# Designing a minibinder against PilT

A tyrosine at the very end of the target chain rests between two helices of the starting binder. The target is twitching motility protein PilT from Clostridium, possibly a single domain of it. The 68-residue minibinder also slots its strand between two target strands and covers a target helix.

Target sequence: MIHVFCKERGSGKTKALVNLANLKTEEAKGNLVYIDDDTRVMLEVDRNIRFICSQDFKIHNYKDFYGFMCGIISKDYDIEAIFIDGILNDICKSNEDMVLLLSKLEYLVDKFHVNFYININCSEREIPEEIKKICSLAPNY

Starting binder sequence: QNKFTFFYSQEQAIMYMIENFNPAKFSLKTLKRFLKILKENVDSLSPKARKLAEEAIKEVEKLIKQKQ

Predicted starting complex, target first:
Amino acid sequence: MIHVFCKERGSGKTKALVNLANLKTEEAKGNLVYIDDDTRVMLEVDRNIRFICSQDFKIHNYKDFYGFMCGIISKDYDIEAIFIDGILNDICKSNEDMVLLLSKLEYLVDKFHVNFYININCSEREIPEEIKKICSLAPNY
Amino acid sequence: QNKFTFFYSQEQAIMYMIENFNPAKFSLKTLKRFLKILKENVDSLSPKARKLAEEAIKEVEKLIKQKQ
């Protein structure tokens, strides 16, 4: 499953992904990985989660990022979930890049049974129709 | 079946956490984290979601007392 969270810049609620990862540790049967483009939240992430600073690896585009995911998964087939913040808006130069990347990650979900939890910077009005067409929408209350 | 779920709002993310975790299985540390998350967000929720979050807060507070 791929869970995509719209994160608006300056919302004050940017920690939702860290919070979700830490809650997930209590039920996870496999390993958890948290990827961020810097280390500001590293001490807030549970010690049982592998933290990776993506900035260390000079990832320039979505194809590099996909290869990076493949490397992580091939090293550890017990990964249950990967949490991703901070990098995708930089490496996806267009909505088409984002759609292509999500489709590639879907292959990894199907093949390796890895769940993805992804922050992207957007507002509801900025969500591409191409992405909306391929997604289930979370419930409204 | 779709492999993608899209969350537009913080409310949807909070409701996901309430619906998808069993706090009775949480450690004391994680119960305190969850309580903080719920309390920080409850006042910003729609009336139906706020009611569910308030019920979750009461449950989590009860569990914290039991584990102290």
């Amino acid at each position: 499953m791929i869970h995509v969270f719209c994160k608006e810049r300056g919302s004050g609620k940017t920690k939702a992904l860290v919070n979700l990862a830490n809650l997930k540790t209590e039920e996870a049967k496999g390993n958890l990985v948290y990827i961020d483009d810097d280390t500001r939240v590293m001490l807030e992430v549970d010690r049982n989660i592998r933290f990776i600073c993506s900035q260390d690896f000079k990832i320039h585009n979505y194809k590099d990022f996909y290869g990076f995911m493949c490397g992580i998964i091939s090293k550890d087939y017990d990964i249950e979930a990967i949490f991703i913040d901070g990098i995708l808006n930089d490496i996806c130069k267009s909505n088409e890049d984002m759609v292509l990347l999500l489709s590639k990650l879907e292959y990894l979900v199907d093949k390796f049974h890895v769940n993805f939890y992804i922050n992207i910077n957007c507002s509801e009005r900025e969500i591409p129709e191409e992405i909306k067409k391929i997604c289930s929408l979370a419930p409204n209350y | 079946q779709n492999k993608f779920t899209f969350f537009y709002s913080q409310e949807q993310a909070i409701m996901y956490m309430i619906e998808n975790f069993n706090p009775a299985k949480f450690s004391l540390k994680t119960l305190k984290r969850f309580l903080k998350i719920l309390k920080e967000n409850v006042d910003s929720l729609s009336p139906k979601a706020r009611k569910l979050a308030e019920e979750a807060i009461k449950e989590v507070e009860k569990l914290i007392k039991q584990k102290q």

All structures and binding effects here come from computation, not measurement. Each step edits the template, the best binder so far, and edited positions always belong to the binder.

## Step 1

Problem: The edits are threonine 5 to serine, tyrosine 8 to phenylalanine and phenylalanine 21 to glutamate. Strand residue Thr5 touches target Ala138. In the loops, Tyr8 meets target Ile127 and Leu137, and Phe21 covers target Leu20, Leu23, Lys24 and Glu27. What is the binding outcome?

Solution: Predicted binding is greatly impaired. Phe8 gains contacts, but Ser5 loses target Ala138. Glu21 forms a salt bridge with target Lys24, yet leaves Leu20 and sits near the like-charged Glu27, probably a poor trade.

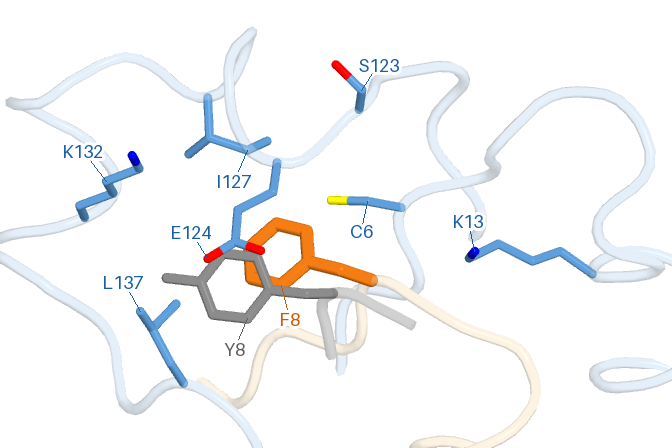
Tyrosine 8 (gray) to phenylalanine (orange), with target residues including Cys6, Ile127 and Leu137 in blue. Throughout, dashed lines are the polar contacts of just the one model drawn; the discussion ignores those that don't recur across predictions.

## Step 2

Problem: The edits are methionine 15 to tyrosine, phenylalanine 26 to arginine and alanine 49 to leucine. Helical Met15 and Ala49 touch target Tyr141, and loop residue Phe26 touches target Leu23 and Glu26. How does binding compare with the template's?

Solution: It is predicted to be weaker. Tyr15 and Leu49 still reach target Tyr141, but binder Glu19 loses its hydrogen bond there. Arg26 pairs with target Glu27, which may not repay the lost nonpolar contact with Leu23.

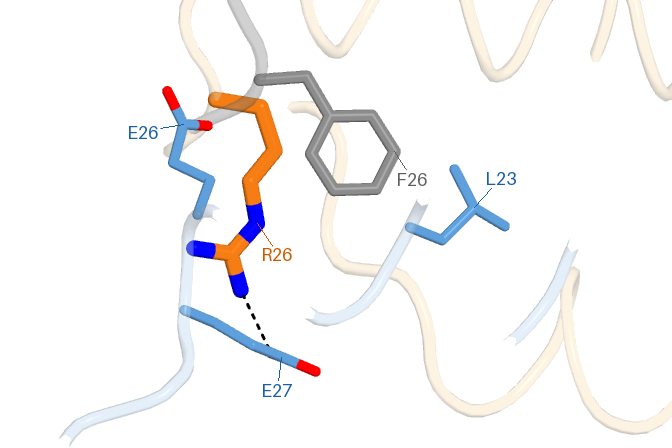
Phenylalanine 26 to arginine, beside target Leu23, Glu26 and Glu27.

## Step 3

Problem: The edits are tyrosine 8 to phenylalanine, alanine 13 to phenylalanine and glutamate 19 to glycine. Tyr8 meets target Ile127 and Leu137. On the first helix, Ala13 touches target Phe5 and Glu19 hydrogen-bonds to target Tyr141. Is binding lost?

Solution: No, predicted binding is about the same, and the template stays. Phe8 adds target Cys6 and Glu124, and Phe13 adds target Ala16 and Leu20. Gly19 has no stable contact and binder Met17 loses target Ala16, so gains and losses may cancel.

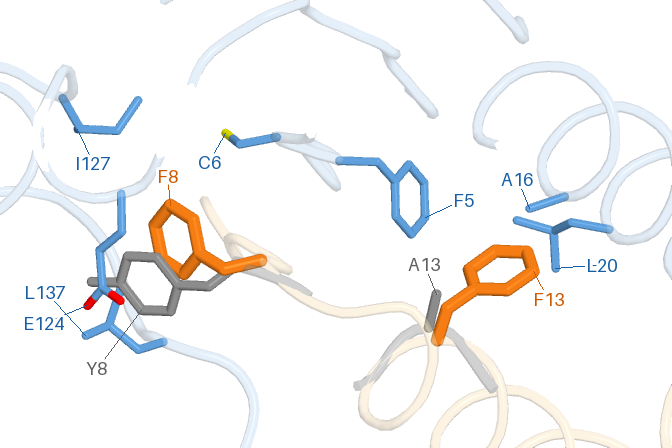
Tyrosine 8 and alanine 13 to phenylalanine, near target Phe5, Ala16 and Ile127.

## Step 4

Problem: The edits are tyrosine 8 to phenylalanine, glutamate 19 to leucine and phenylalanine 21 to glutamate. The old residues meet target Ile127, Tyr141 and Leu20, respectively. Could this tighten the hold?

Solution: No, the modelled hold is far looser. The binder cannot be placed reliably, so contacts offer no explanation. Glu21, shared with step 1, is a suspect.

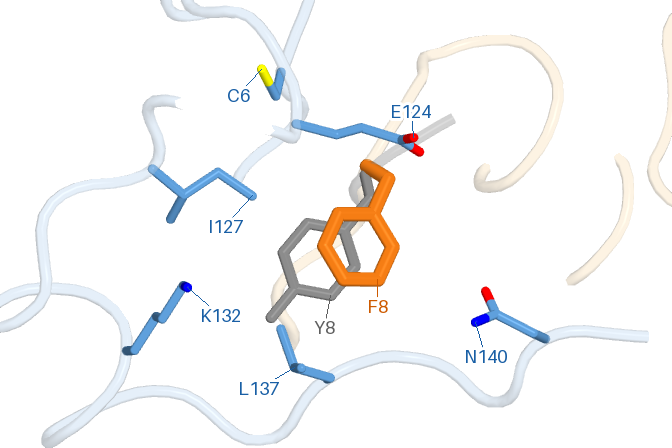
Tyrosine 8 to phenylalanine, near target Cys6, Ile127 and Asn140.

## Step 5

Problem: The edits are lysine 3 to arginine, phenylalanine 6 to leucine and isoleucine 37 to glutamine. Loop residue Lys3 pairs with target Asp110, strand residue Phe6 sits among target Val4, Ile120, Ile127 and Ile131, and helical Ile37 touches target Asn19. Is binding preserved?

Solution: Preserved and improved, by prediction, so this becomes the template. Arg3 keeps the salt bridge and lies against target Asp110, while Gln37 retains target Asn19. Leu6 keeps the backbone pairing, leaves target Cys6, Ile120 and Ile131, and gains Leu137. Leucine may fit this greasy pocket more easily, though no edit is isolated.

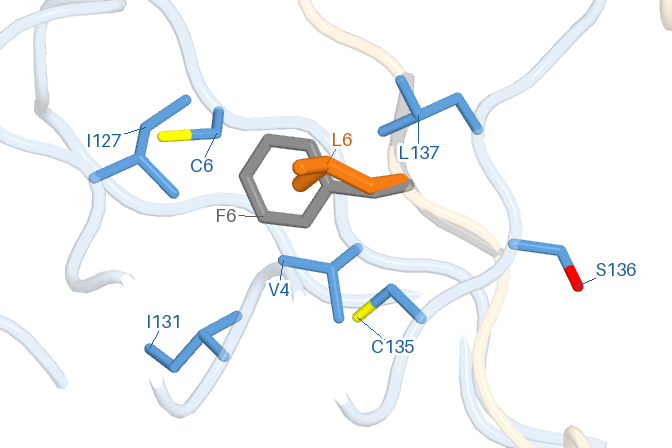
Phenylalanine 6 to leucine, among target Val4, Ile127, Cys135 and Leu137.

## Step 6

Problem: The edits are leucine 6 to tyrosine, methionine 15 to valine and serine 27 to lysine. Leu6 occupies the pocket, Met15 touches target Tyr141, and loop residue Ser27 hydrogen-bonds to target Glu26. Keep or toss?

Solution: Either, as computed binding hardly changes, and the template stays. Lys27 retains target Glu26, while Val15 loses contact. The backbone of Tyr6 switches to target Ile2 and Val4, suggesting a slipped strand, and binder Arg3 loses its salt bridge. The contacts do not explain why this costs so little.

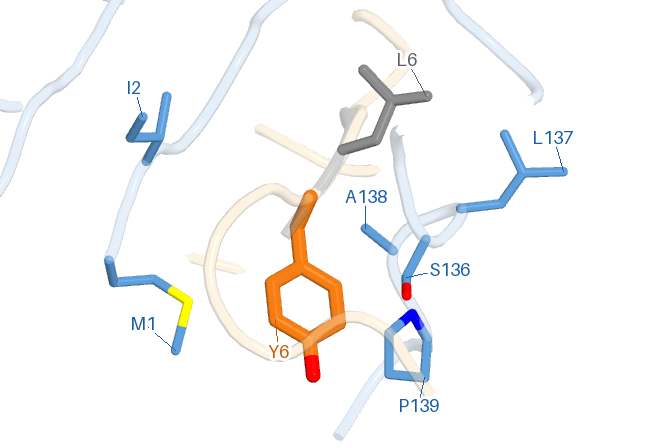
Leucine 6 to tyrosine, near target Met1, Ile2 and Ser136, with the old binder overlaid on the new pose.

## Step 7

Problem: The edits are phenylalanine 4 to alanine, threonine 5 to tyrosine and tyrosine 16 to arginine. On the strand, Phe4 touches target Ile2, Leu102 and Ile134, and Thr5 touches target Ala138. Helical Tyr16 meets target His3, Leu20 and Tyr117. What happens to binding?

Solution: Predicted binding is severely impaired, and no dependable arrangement emerges. Lost aromatic packing or a crowded strand could contribute, but the cause is unresolved.

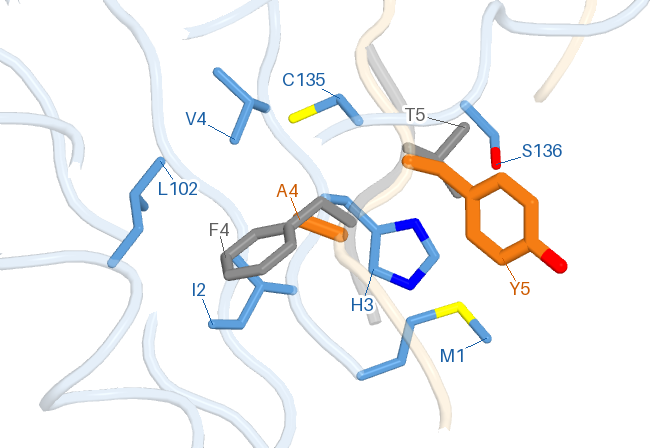
Threonine 5 to tyrosine and phenylalanine 4 to alanine, near target Ile2, His3 and Leu102.

## Step 8

Problem: The edits, all in helices, are methionine 15 to serine, methionine 17 to phenylalanine and glutamine 37 to methionine. Met15 touches target Tyr141, Met17 meets target Ala16, Leu20 and Leu23, and Gln37 meets target Asn19. How does this variant bind relative to the template?

Solution: It is expected to bind far more weakly. Its placement is uncertain, so crowding of the target helix by the rigid Phe17 ring is only a guess.

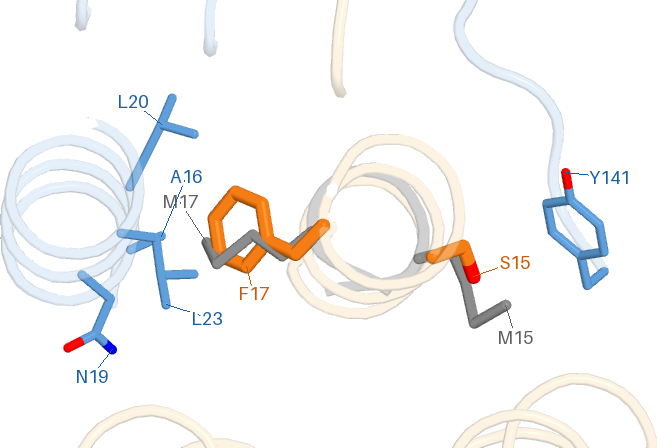
Methionine 17 to phenylalanine and methionine 15 to serine, near target Leu20, Leu23 and Tyr141.

## Step 9

Problem: The edits, all in loops, are asparagine 2 to aspartate, tyrosine 8 to glycine and phenylalanine 21 to tyrosine. Asn2 grazes target Ser136, Tyr8 meets target Glu124, Leu137 and Asn140, and Phe21 covers the patch around target Leu20. Is binding lost?

Solution: Yes, predicted binding declines sharply. Asp2 and Gly8 make only glancing contact, and Tyr21 loses target Leu20 and Lys24. Thinner packing at both former ring sites is a likely cause.

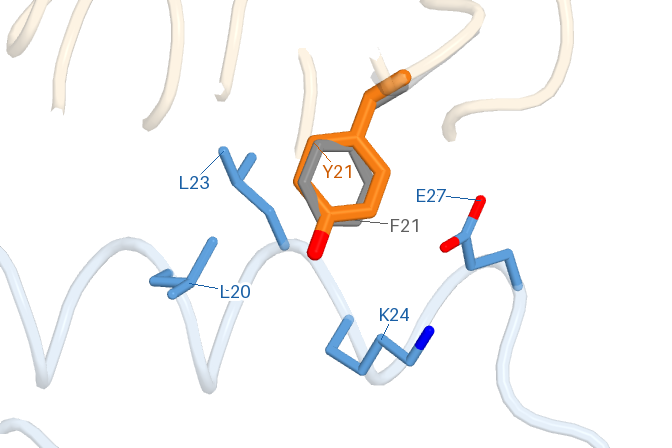
Phenylalanine 21 to tyrosine, beside target Leu20, Leu23, Lys24 and Glu27.

## Step 10

Problem: The edits are phenylalanine 4 to tyrosine, phenylalanine 7 to tryptophan and serine 27 to aspartate. Phe4 touches target Leu102 and Ile134, strand residue Phe7 meets target His3, Phe5 and Ala138, and Ser27 bonds to target Glu26. Could the hold tighten?

Solution: No, the computed hold is much looser. The binder shifts: Trp7 takes the pocket by target Ile127, Tyr4 turns to target Asp110, and Arg3 loses its salt bridge. Asp27 loses target Glu26, perhaps through repulsion, while the larger rings may force the strand out of register.

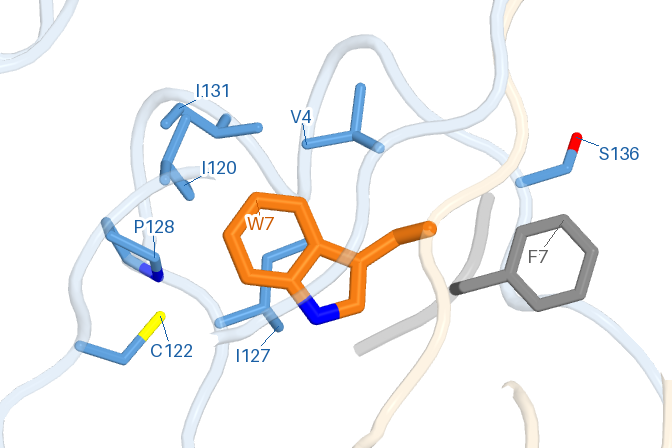
Phenylalanine 7 to tryptophan, near target Val4, Ile120 and Ile127, with the old binder overlaid on the new pose.

## Step 11

Problem: The edits are arginine 3 to leucine, phenylalanine 4 to alanine and phenylalanine 7 to tyrosine. Arg3 pairs with target Asp110, Phe4 touches target Leu102 and Ile134, and Phe7 meets target His3 and Phe5. Is binding preserved?

Solution: Predicted binding is preserved and improved, making this the template. Leu3 takes over target Leu102 and Ile134, Ala4 keeps the backbone bond to target Ser136, and Tyr7 hydrogen-bonds to target His3. Binder Tyr16 now bonds to target Tyr117 instead. The small alanine plausibly makes room for leucine, so these edits may cooperate.

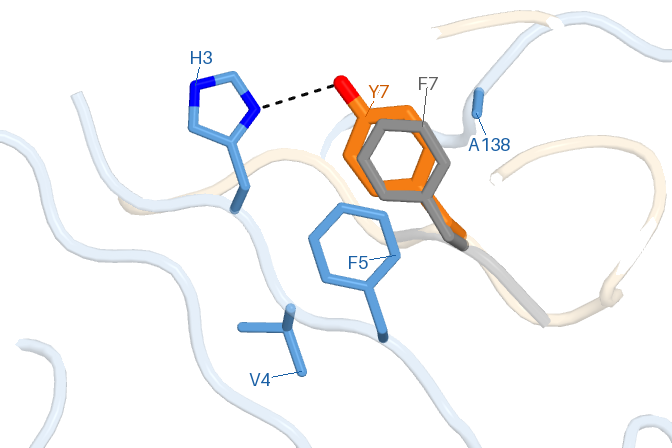
Phenylalanine 7 to tyrosine, beside target His3, Phe5 and Ala138.

## Step 12

Problem: The edits are asparagine 2 to serine, alanine 4 to phenylalanine and leucine 6 to serine. Asn2 bonds to target Ser136, Ala4 touches target Ile2, and Leu6 sits by target Val4 and Ile127. Keep or toss?

Solution: Toss, as predicted binding worsens greatly. Ser2 bonds to target Glu106, but Phe4 and Ser6 switch backbone partners, and binder Leu3 loses target Leu102. Serine is probably too small and polar for the pocket, and Phe4 may compete with Leu3.

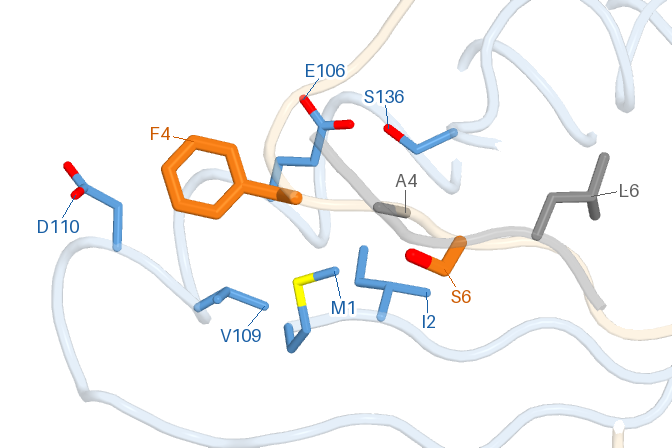
Leucine 6 to serine and alanine 4 to phenylalanine, near target Ile2 and Glu106, with the old binder overlaid on the new pose.

## Step 13

Problem: The edits are leucine 3 to glutamate, tyrosine 7 to arginine and glutamine 37 to glycine. The old residues meet target Leu102, His3 and Asn19, respectively. What is the binding outcome?

Solution: Modelled binding is greatly impaired. Glu3 leaves the nonpolar patch and lies near target Asp110, where like charges probably repel. Arg7 keeps its backbone bonds but loses target His3 and Ala138, and Gly37 only brushes target Asn19.

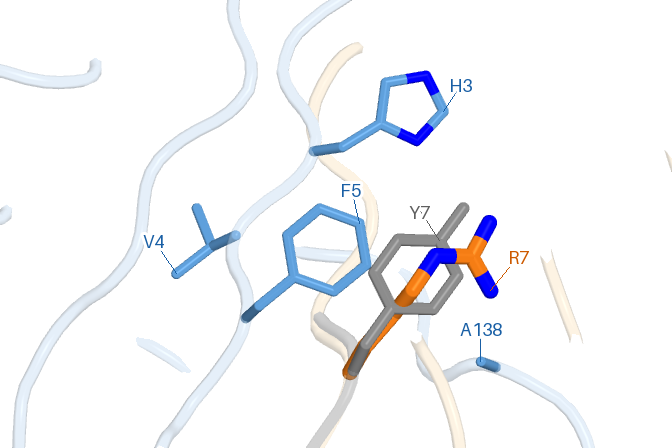
Tyrosine 7 to arginine, beside target His3, Phe5 and Ala138.

## Step 14

Problem: The edits are leucine 6 to lysine, tyrosine 16 to leucine and glutamate 19 to tryptophan. Leu6 occupies the pocket, while Tyr16 and Glu19 hydrogen-bond to target Tyr117 and Tyr141, respectively. How does binding compare with the template's?

Solution: It is predicted to be far weaker, with no trustworthy placement to explain why. Burying lysine's charge in a greasy pocket is one plausible cost.

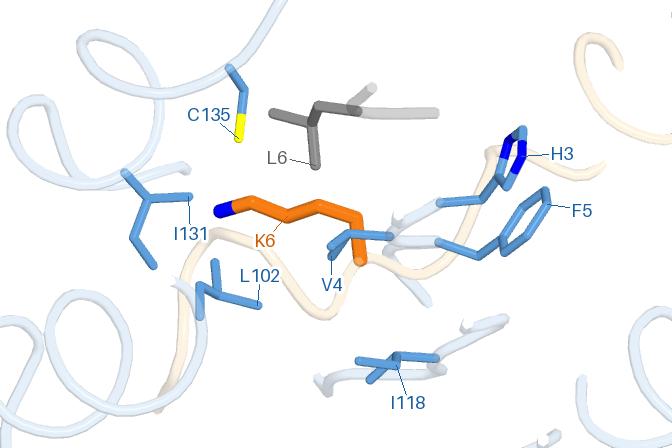
Leucine 6 to lysine, near target Val4, Ile131 and Cys135, with the variant overlaid on the template's pose.

## Step 15

Problem: The edits are leucine 6 to proline, glutamate 19 to phenylalanine and phenylalanine 21 to methionine. The backbone of Leu6 pairs with target Ser136 and Ala138, Glu19 bonds to target Tyr141, and Phe21 covers the target helix. Is binding lost?

Solution: Yes, computed binding falls steeply. Phe19 still touches target Tyr141, but Met21 loses target Leu20 and Glu27. Pro6 leaves the pocket and pairs with target Val4, probably because proline lacks the backbone hydrogen that the old pairing needs.

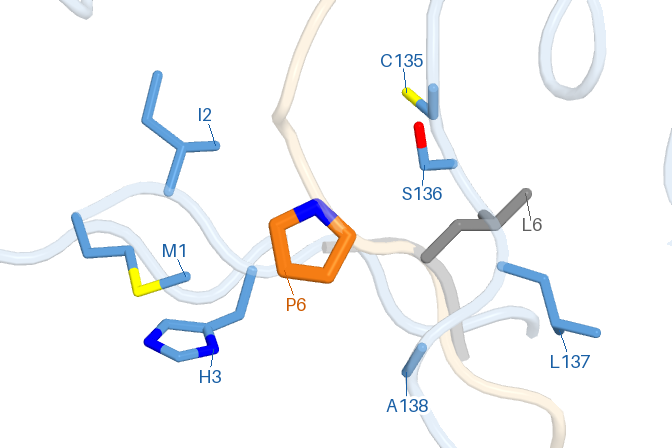
Leucine 6 to proline, near target Met1, Ser136 and Ala138.

## Step 16

Problem: The edits are asparagine 2 to serine, tyrosine 7 to tryptophan and tyrosine 8 to isoleucine. The old residues hydrogen-bond to target Ser136, His3 and Asn140, respectively. Could this give a tighter hold?

Solution: No, a far looser hold is predicted. Ser2 keeps its bond, but Trp7 retains only the packing and backbone pairing, and Ile8 loses target Leu137 and Asn140. Binder Tyr16 also loses its bond to target Tyr117, suggesting that these polar links matter together.

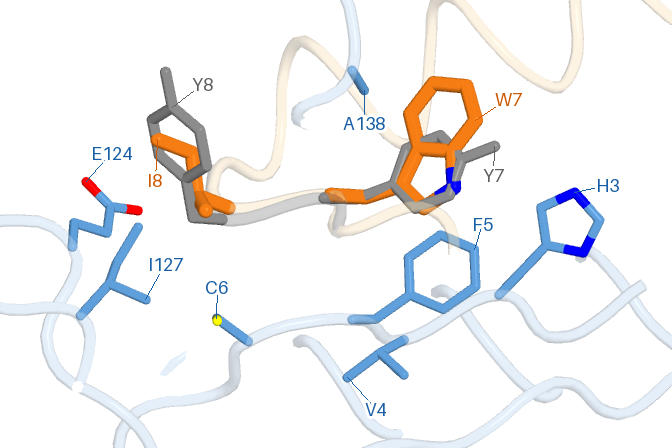
Tyrosine 7 to tryptophan and tyrosine 8 to isoleucine, near target His3, Phe5 and Ile127.

## Step 17

Problem: The edits are glutamine 12 to valine, phenylalanine 21 to glutamine and phenylalanine 26 to histidine. Helical Gln12 hydrogen-bonds to target Asn140 and the backbone of Ala138 and Pro139, while both rings touch target Leu23. Is binding preserved?

Solution: No, predicted binding is greatly reduced, and the new contacts are uncertain. Valine's side chain cannot make those bonds, and polar replacements probably cover target Leu23 poorly.

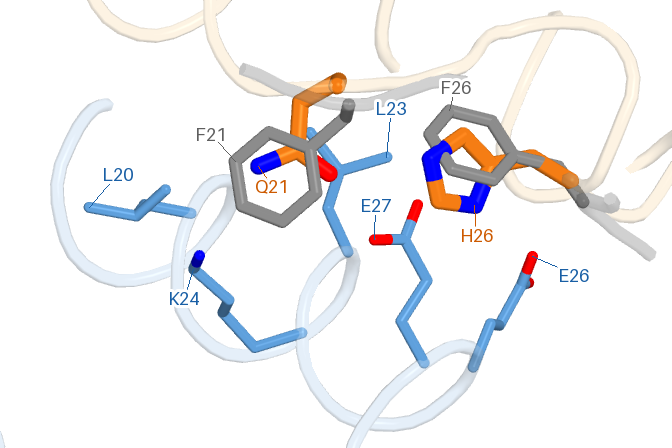
Phenylalanine 21 to glutamine and phenylalanine 26 to histidine, near target Leu20, Leu23 and Glu26.

## Step 18

Problem: The edits are tyrosine 8 to phenylalanine, alanine 13 to phenylalanine and glutamate 19 to leucine. The old residues meet target Asn140, Phe5 and Tyr141, respectively. Keep or toss?

Solution: Toss, as modelled binding worsens. Phe13 adds target Ala16 and Leu20, but Phe8 and Leu19 give up hydrogen bonds, and binder Leu6 loses target Ile127. These losses may outweigh the added packing. Step 3 uses another template, so the comparison does not isolate Leu19.

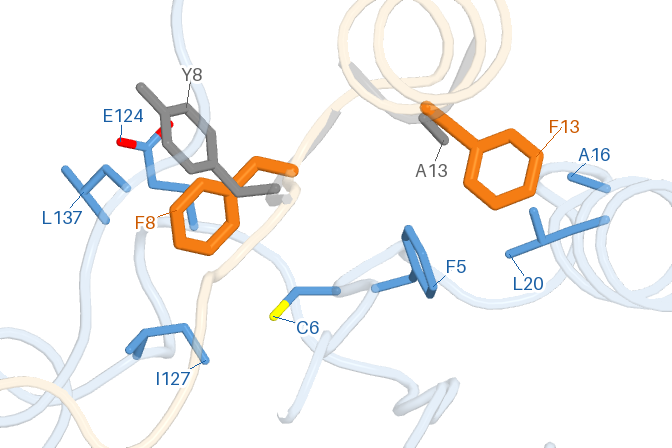
Tyrosine 8 and alanine 13 to phenylalanine, near target Phe5, Leu20 and Leu137.

## The resulting design

The best design comes from step 11 and is predicted to bind far better than the start, with a confidently modelled interface. It carries Leu6 and Gln37 from step 5, and Leu3, Ala4 and Tyr7 from step 11.

Final binder sequence: QNLATLYYSQEQAIMYMIENFNPAKFSLKTLKRFLKQLKENVDSLSPKARKLAEEAIKEVEKLIKQKQ

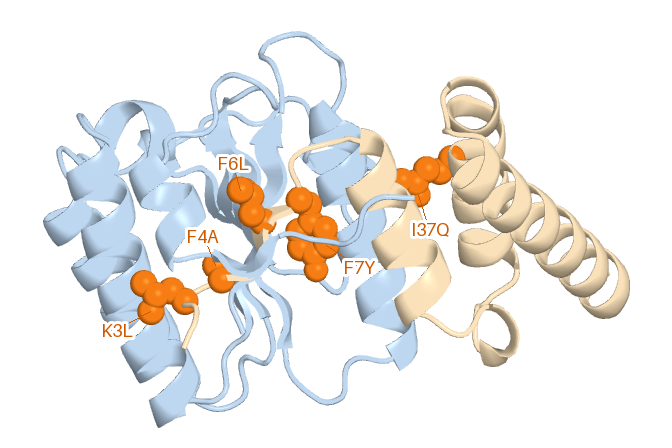
The final complex, with the target pale blue, the binder pale orange and side chains that differ from the start as orange spheres.

## What this target wants

Because edits come in groups, preferences at single positions are inferences. The predictions favor a binder strand paired with target Ile2, Val4 and Cys6 on one side and Ser136 and Ala138 on the other. They favor leucine at binder position 3 beside a small residue at 4, leucine in the pocket at 6, and tyrosines at 7 and 8, whose hydroxyls can reach target His3 and Asn140.

Elsewhere, they favor nonpolar Met17, Phe21 and Phe26 over the target helix around Leu23, aromatic Tyr16 against target Tyr117, and polar Gln12 along the target's tail. Target Tyr141 stays held by binder Met15, Glu19 and the third helix, although edits at 15 and 19 are sometimes tolerated.

The predictions disfavor glutamate at binder position 3, serine, lysine or proline at 6, tryptophan or arginine at 7, glycine or isoleucine at 8, and every tested replacement of Phe21.